The target is a HicA family toxin from a type II toxin-antitoxin system.

Target sequence: MRFRGLYRRDGSKCLTRKFPVDAPRSRVIKALEILGFRLVREREHIAMVRENADGSKTPLTMPGHPKIKSSTLRTICTKAGISRDDFLRAYNQT

Starting minibinder sequence: MKKIKLLLNALDDFLFMYNNYGFPSTASQIRFILIDELGDDDDEESREIIRLFEEIVERIIKAKAQ

The predicted pose of the binder on its target:
Amino acid sequence: MRFRGLYRRDGSKCLTRKFPVDAPRSRVIKALEILGFRLVREREHIAMVRENADGSKTPLTMPGHPKIKSSTLRTICTKAGISRDDFLRAYNQT
Amino acid sequence: MKKIKLLLNALDDFLFMYNNYGFPSTASQIRFILIDELGDDDDEESREIIRLFEEIVERIIKAKAQ
Repeated sequence: MRFRGLYRRDGSKCLTRKFPVDAPRSRVIKALEILGFRLVREREHIAMVRENADGSKTPLTMPGHPKIKSSTLRTICTKAGISRDDFLRAYNQT
Repeated sequence: MKKIKLLLNALDDFLFMYNNYGFPSTASQIRFILIDELGDDDDEESREIIRLFEEIVERIIKAKAQ
């Protein structure tokens, strides 16, 4: 467990961390699976669902493009309640 | 023609998630994708497609709440 790869000690770490540009769809799906989402539909768009510890469920829908824009990733994460740090940590494991 | 297909895809996604999981909030996620697929076009057809999506989703939610 470590933040060192995500943060510099010069105090500019958070300002320089960005969602990946043109992320491969397969890497995005794998990152979301690490975060607990499972694929439930794969058509023109991709739908995933995470079952939360309190019994609630979080839905997530994303475009089915082979490459996903960084702005799209940001919005997907915001609407699904996923922090940027959590997504990037998972994405970097793929 | 393409814009009507985008609307139909968005509605299909919403119905799947709503019927299987009961979360009307998926409409917000799907609306964002629909807007992105319509591109930077700020024309009357694109605005009407978004309006229709919102109207039809609202009616579906109201009908199921009855």

All structures and binding outcomes described here are computed predictions rather than measurements.

The starting design serves as the template for the first candidate, F32A/I33A. On the binder's second helix, F32 lies against target T72, T75 and K79, and I33 against target H45, T61, M62 and P63. The predicted effect on affinity is severely detrimental. No reliable bound arrangement emerges, probably because two alanines leave too little nonpolar surface to cover these patches. The loss cannot be divided between the mutations.

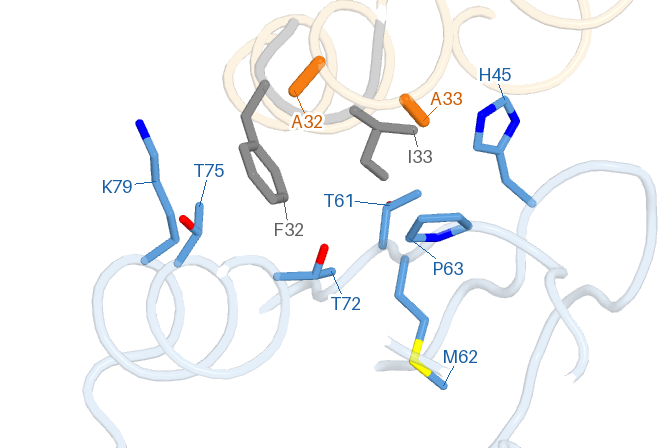
F32A/I33A beside target H45, T61, M62, P63, T72, T75 and K79, with old side chains gray, new ones orange and target residues blue. These views use one predicted model apiece and draw its polar contacts as dashes; the description keeps to bonds found in a majority of the models.

D13E lengthens an acidic side chain on the binder's first helix that forms a salt bridge with target R41 and a hydrogen bond with target H45. Predicted binding is preserved in this mutant, and the template stays. Glutamate keeps the salt bridge and rests against target H45 and T61, so the added contact may offset the lost hydrogen bond.

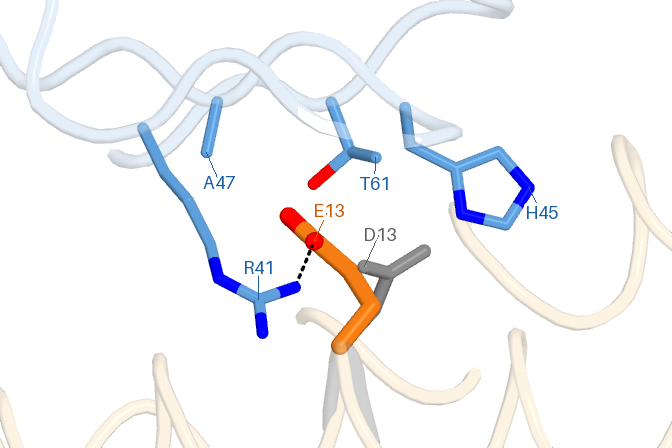
D13E with target R41, H45, A47 and T61.

F16I/F32D replaces an aromatic ring on each of the two helices. Binder F16 contacts target V40 and R41, while F32 covers target T72, T75 and K79. The variant is dropped, as it is predicted to bind far worse. It cannot be placed on the target with confidence. Aspartate might in principle pair with the lysine, but any such attraction seems unable to repay the loss of both rings.

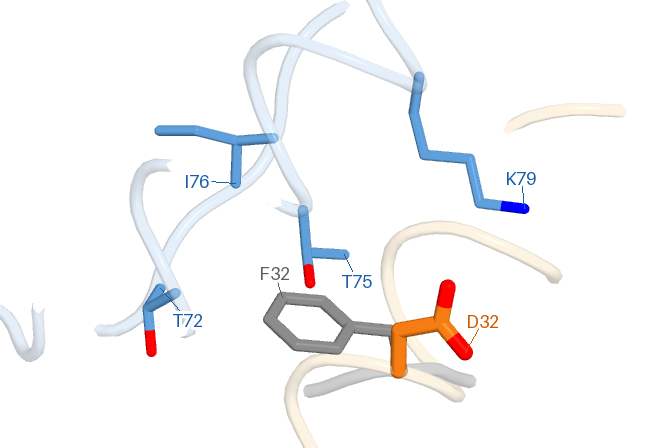
F32D with target T72, T75, I76 and K79.

Y21L/E37T alters binder Y21, which leans on target V40 and V49, and binder E37, which hydrogen bonds to target H45. In this binder, the pair reduces predicted binding. Leucine hardly reaches the valines, and threonine gives up H45 and only grazes target H65. Binder D36 gains a hydrogen bond to target T72, but the shorter reach of one or both new side chains probably matters more.

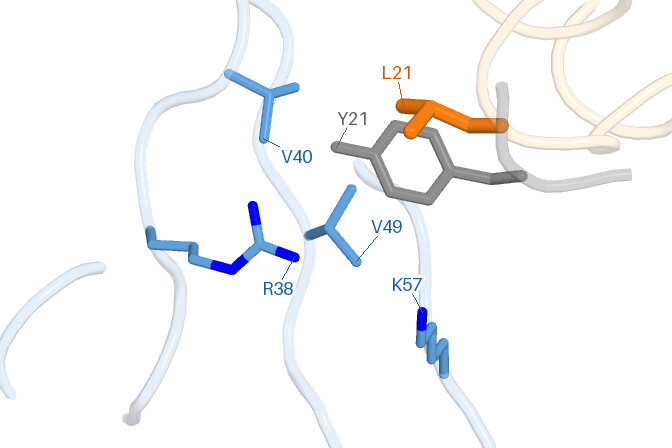
Y21L with target R38, V40, V49 and K57.

F16E/F32L puts an acid in place of the ring beside target V40 and R41, and leucine in place of the ring on target T72, T75 and K79. Next to the template, this variant is expected to bind far worse. There is no dependable model of its contacts. Neither a charge complementary to arginine nor a smaller hydrophobic group appears sufficient when both rings are gone.

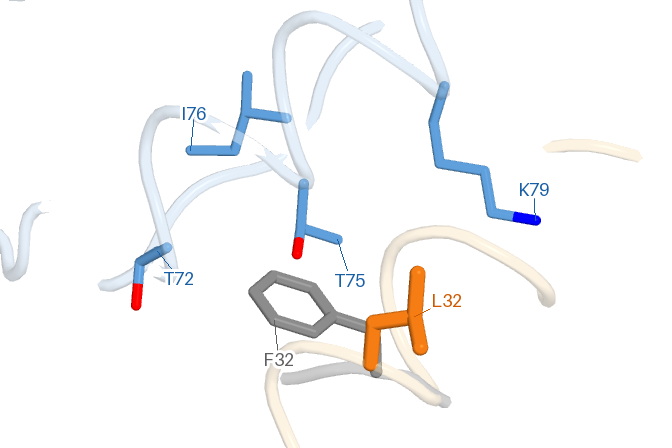
F32L with target T72, T75, I76 and K79.

I30L moves the branch point of a second-helix side chain that touches target T61. No real effect on affinity is expected, and I30 stays. Leucine still meets T61. Elsewhere, binder M17 reaches target V40 and binder Q29 adds a hydrogen bond to target T61, while binder T26 leaves target P59. These small adjustments may cancel out.

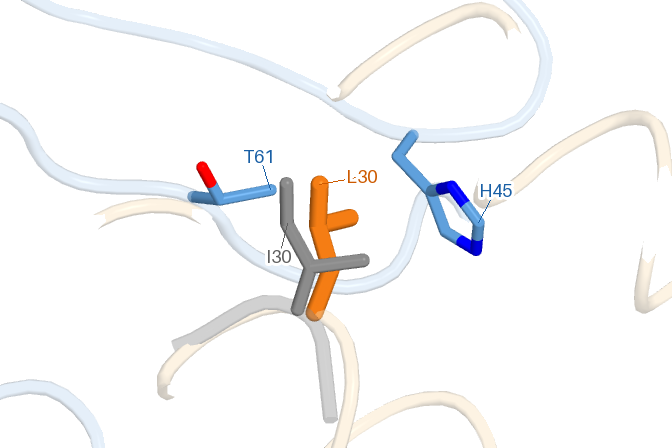
I30L with target H45 and T61.

I33L/E37Q changes two residues a helical turn apart. Binder I33 sits among target H45, T61, M62 and P63, and E37 hydrogen bonds to that same histidine. The mutant's computed binding is about the same, so it is not adopted. Leucine keeps the isoleucine's partners and binder Q29 gains a hydrogen bond to T61, but the new glutamine only brushes H45. A neutral pair can mean two neutral mutations or two opposing ones.

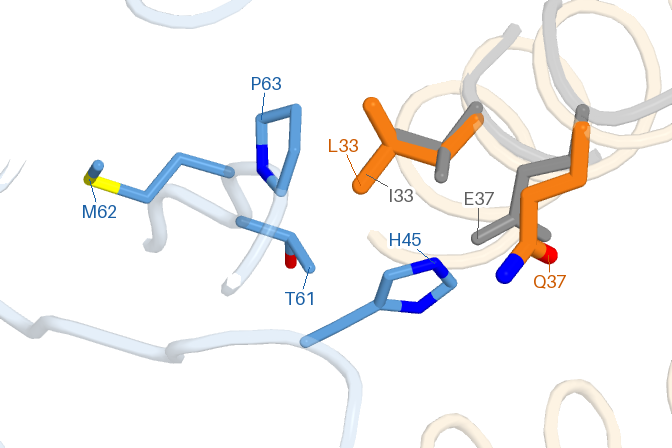
I33L/E37Q with target H45, T61, M62 and P63.

F16Y/I33W adds a hydroxyl to the ring on target V40 and R41, and enlarges the side chain facing target H45, T61, M62 and P63. The variant is set aside, with weaker binding predicted. Tyrosine hydrogen bonds to the V40 backbone, while tryptophan hydrogen bonds to T61 and extends to target T72, T75 and I76. However, binder S28 loses its hydrogen bond to target K79, and binder Q29 its bond to the target P59 backbone. The added bulk may unsettle neighboring interactions, so more contact need not mean a better fit.

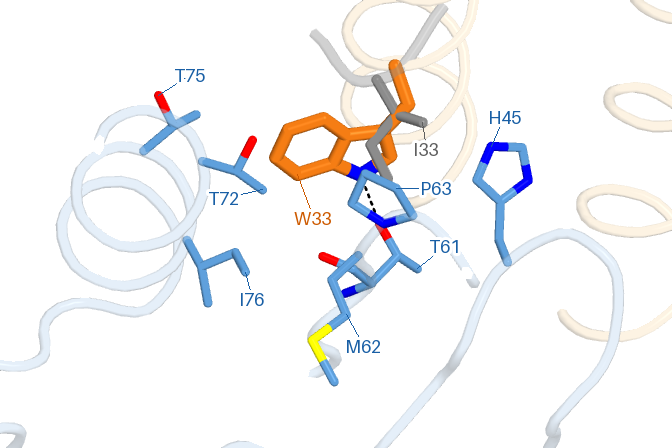
I33W with target H45, T61, M62, P63, T72, T75 and I76.

The next candidate carries I33L alone, at the position cradled by target H45, T61, M62 and P63. In this binder, I33L boosts predicted binding, and it enters the template. Leucine touches the same residues, perhaps with a shape that suits them better. Binder Q29 gains a hydrogen bond to T61, although that also occurs in candidates with no gain. Comparison with I33L/E37Q suggests that E37Q cancels the leucine's benefit.

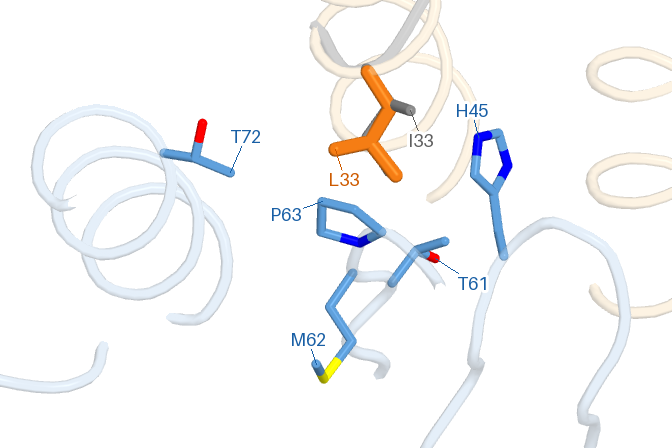
I33L with target H45, T61, M62, P63 and T72.

D13E/S25Y pairs a change to the aspartate bonded to target R41 and H45 with one at binder S25, a second-helix residue that skims target P59. Compared with the new template, the variant is predicted to bind about equally well and is not retained. Glutamate hydrogen bonds to target H45 and T61 and touches R41 without a salt bridge, while binder Q29 loses its added bond to T61 and binder I30 its contact there. Tyrosine remains at the margin, and the exchanges seem to balance.

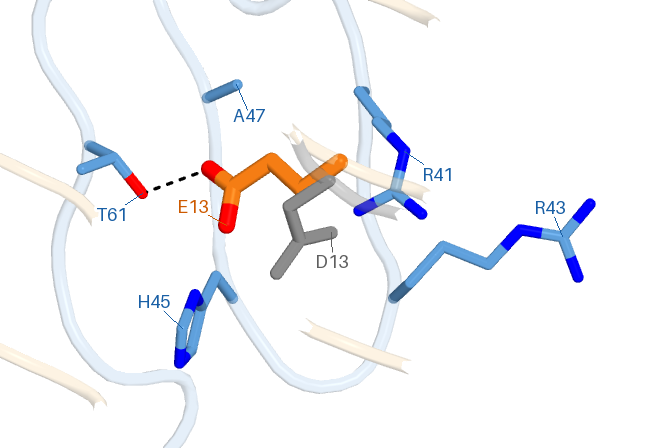
D13E with target R41, R43, H45, A47 and T61.

Q29N shortens a second-helix glutamine that hydrogen bonds to the backbone of target P59 and T61 and to the T61 side chain, and also touches target L60 and K79. The modelled effect on affinity is detrimental. Asparagine retains only the K79 contact, and binder F32 loses its own contact with that lysine. Since the amide group is unchanged, the likely cause is reach: one methylene fewer leaves it short of the target strand.

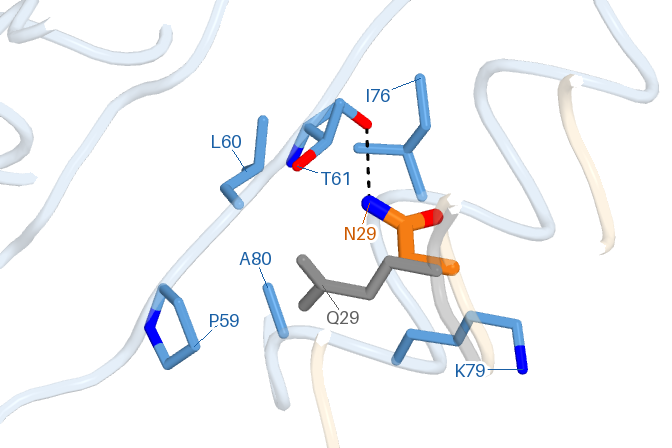
Q29N with target P59, L60, T61, I76, K79 and A80.

F16M/M17I changes neighbors on the first helix, where F16 meets target V40 and R41, and M17 meets target A47 and P59. Predicted binding is diminished in this mutant. Both new residues touch R41 and isoleucine keeps A47, but they lose V40 and P59, and binder T26 also parts from P59. This narrower nonpolar coverage probably outweighs a new hydrogen bond from binder D13 to the target H45 backbone.

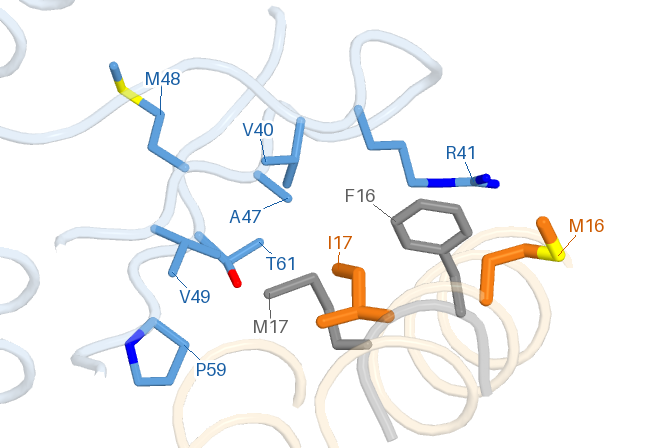
F16M/M17I with target V40, R41, A47 and P59 among the surrounding residues.

M17I/E37L replaces the methionine spanning target A47 and P59 and the glutamate bonded to target H45. This variant is discarded, with a large loss of binding predicted. No trustworthy complex is obtained, so contacts cannot explain the result. M17I appears in the preceding candidate too, which casts suspicion on a short, branched residue there without isolating its effect.

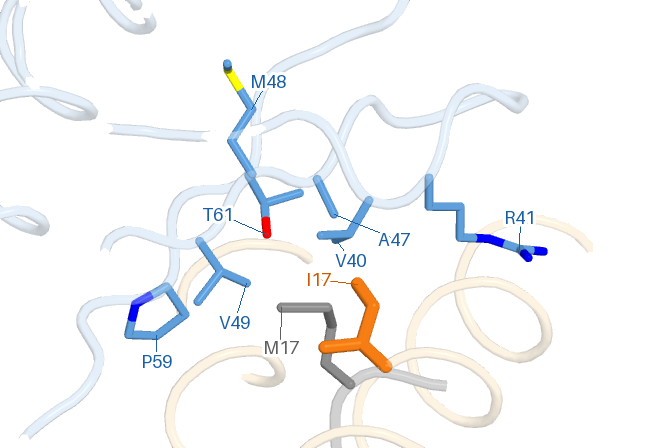
M17I with target A47, P59 and nearby strand residues.

D13L/N20E removes the charge that pairs with target R41, along with the hydrogen bond to target H45, and adds an acid at a first-helix position with no lasting target contact. In this binder, the pair improves predicted binding, and both mutations join the template. Leucine nestles against target R41, H45 and T61, while E20 still has no stable partner. Binder D12 gains a salt bridge to target R43, and binder F32 loses touch with target K79. Arginine, histidine and threonine all offer nonpolar surfaces that may suit leucine, though a longer-range electrostatic contribution from E20 cannot be excluded.

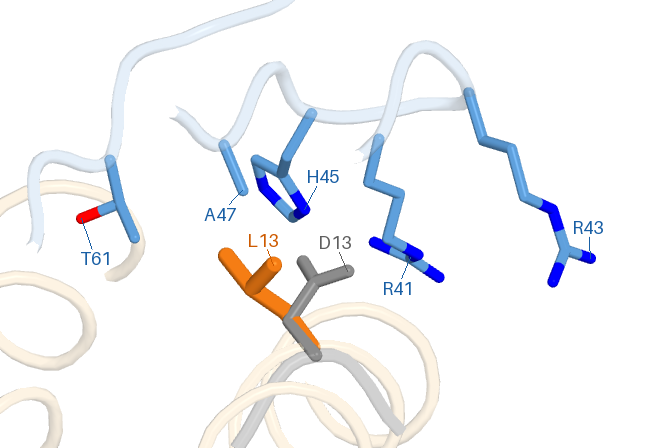
D13L with target R41, R43, H45, A47 and T61.

D36E/E37F alters adjacent acids on the second helix. In the template, D36 forms a salt bridge with target K69 and a hydrogen bond with target T72, and E37 hydrogen bonds to target H45. Next to that template, the variant is predicted to bind better, and it takes its place. E36 contacts target P63 and K69 and hydrogen bonds to target H65, while F37 lies against H45, P63 and H65. Binder F32 regains target K79, although the binder's D12 loses target R43 and its M17 loses target P59. Histidine and proline rings make good partners for phenylalanine, which may explain the gain, but either mutation could contribute.

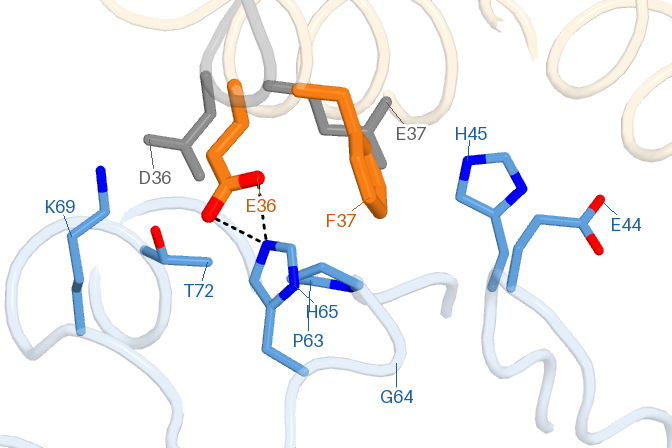
D36E/E37F with target H45, P63, H65, K69, T72 and their neighbors.

Q29N/F32A trims both the glutamine bonded to target P59 and T61 and the ring covering target T72, T75 and K79. The expected effect on affinity is unfavorable. Asparagine touches only K79, which alanine scarcely reaches. Binder S28 and E36 also lose their hydrogen bonds to target K79 and H65, respectively, although E36 picks up contact with T72. The second helix seems less securely seated.

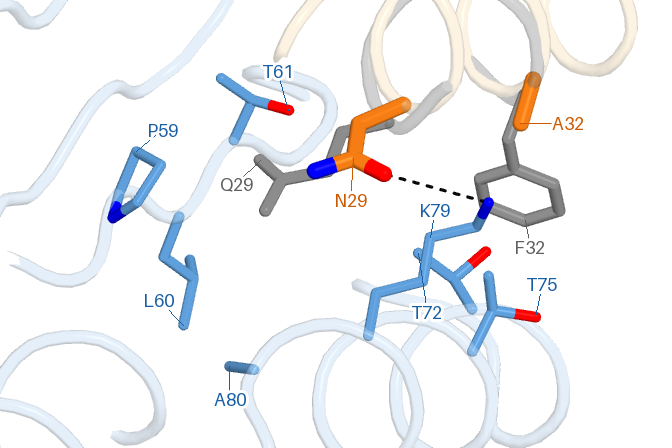
Q29N/F32A with target P59, L60, T61, T72, T75, K79 and A80.

F16D/Q29S substitutes small polar residues for the ring on target V40 and R41 and the amide bonded to target P59 and T61. The mutant's predicted binding is greatly diminished. No convincing bound structure is found. Aspartate is presumably a poor partner for valine, and serine too short to reach the target backbone, so both helices may lose their hold.

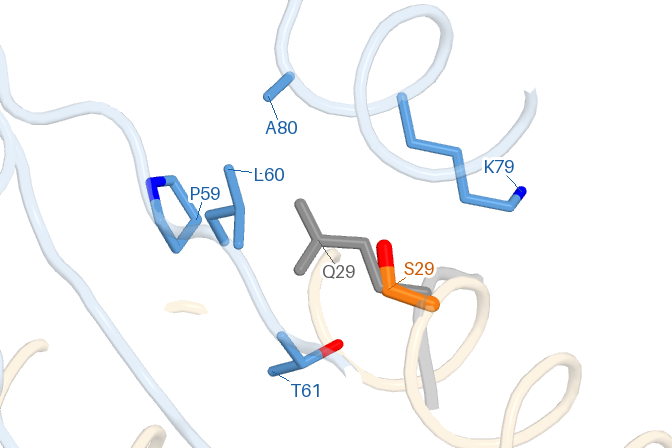
Q29S with target P59, L60, T61, K79 and A80.

S28D/F32W changes two binder residues around target K79: S28 hydrogen bonds to it, and F32 touches it along with target T72 and T75. The variant is dropped, since its computed binding is far worse. Aspartate makes only glancing contact with the lysine, tryptophan loses T72, and binder Q29 leaves target L60. Salt bridges from binder D12 to target R43 and from binder E36 to target K69 do not compensate. Local fit may matter more here than added charge or size.

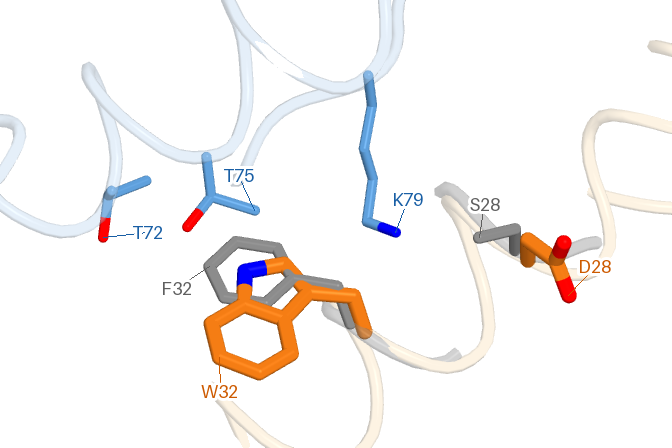
S28D/F32W with target T72, T75 and K79.

S25Q lengthens the binder serine at the fringe of target P59. In this binder, the mutation does not appreciably alter predicted binding, and serine stays. Glutamine, like tyrosine before it, only grazes the proline, suggesting that this position contributes little to the interface.

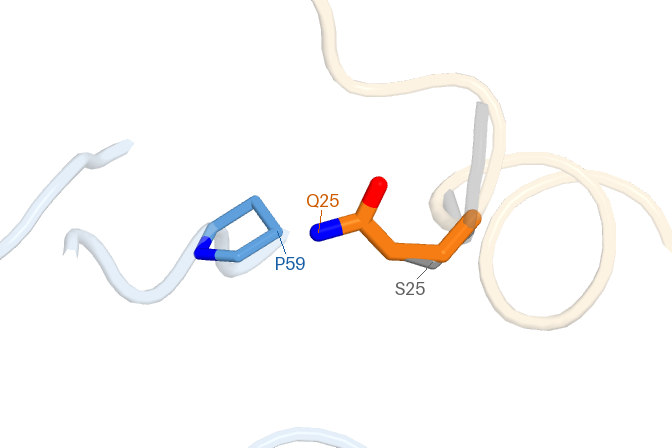
S25Q with target P59.

The best design overall carries D13L/N20E/I33L/D36E/E37F. It is predicted to bind far better than the starting design, and its interface is modelled with confidence.

Final sequence: MKKIKLLLNALDLFLFMYNEYGFPSTASQIRFLLIEFLGDDDDEESREIIRLFEEIVERIIKAKAQ

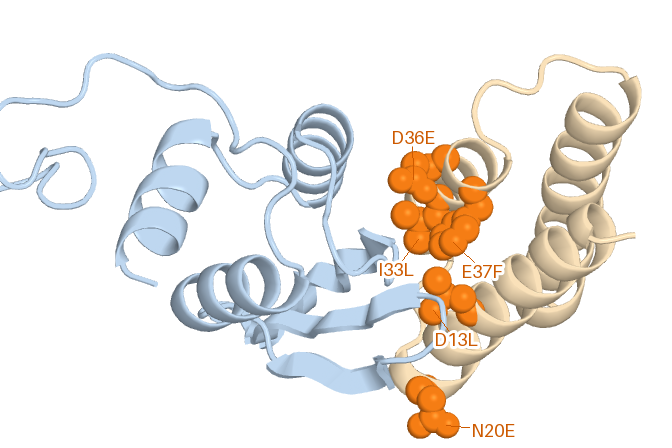
The final complex, with the target pale blue, the binder pale orange and side chains that differ from the start as orange spheres.

For this target, the predictions favor broad nonpolar contact around a few well-placed hydrogen bonds. On the binder's first helix, that means aromatic F16 and Y21 over target V40, R41 and V49, methionine at 17 against target A47, and leucine at 13 against target R41, H45 and T61, an advantage seen only together with N20E. Binder D12 supplies the salt bridge to R41.

On the second helix, they favor glutamine at 29 to reach the target P59 and T61 backbone, serine at 28 and phenylalanine at 32 beside target K79, and leucine at 33 among target H45, T61, M62 and P63. Binder E36 and F37 together suit the target loop around H65. The evidence is cleanest for Q29 and L33, whose effects are isolated by single mutations, while the changes tried at 25 and 30 offer no gain.

The predictions argue against shortening binder Q29, and against combinations that remove the rings at 16, 21 or 32, put isoleucine at 17, or introduce tryptophan at 32 or 33. Every candidate with an acid at 16, 28 or 32 is predicted to bind far worse, so a nearby positive charge on the target is not reason enough to add one.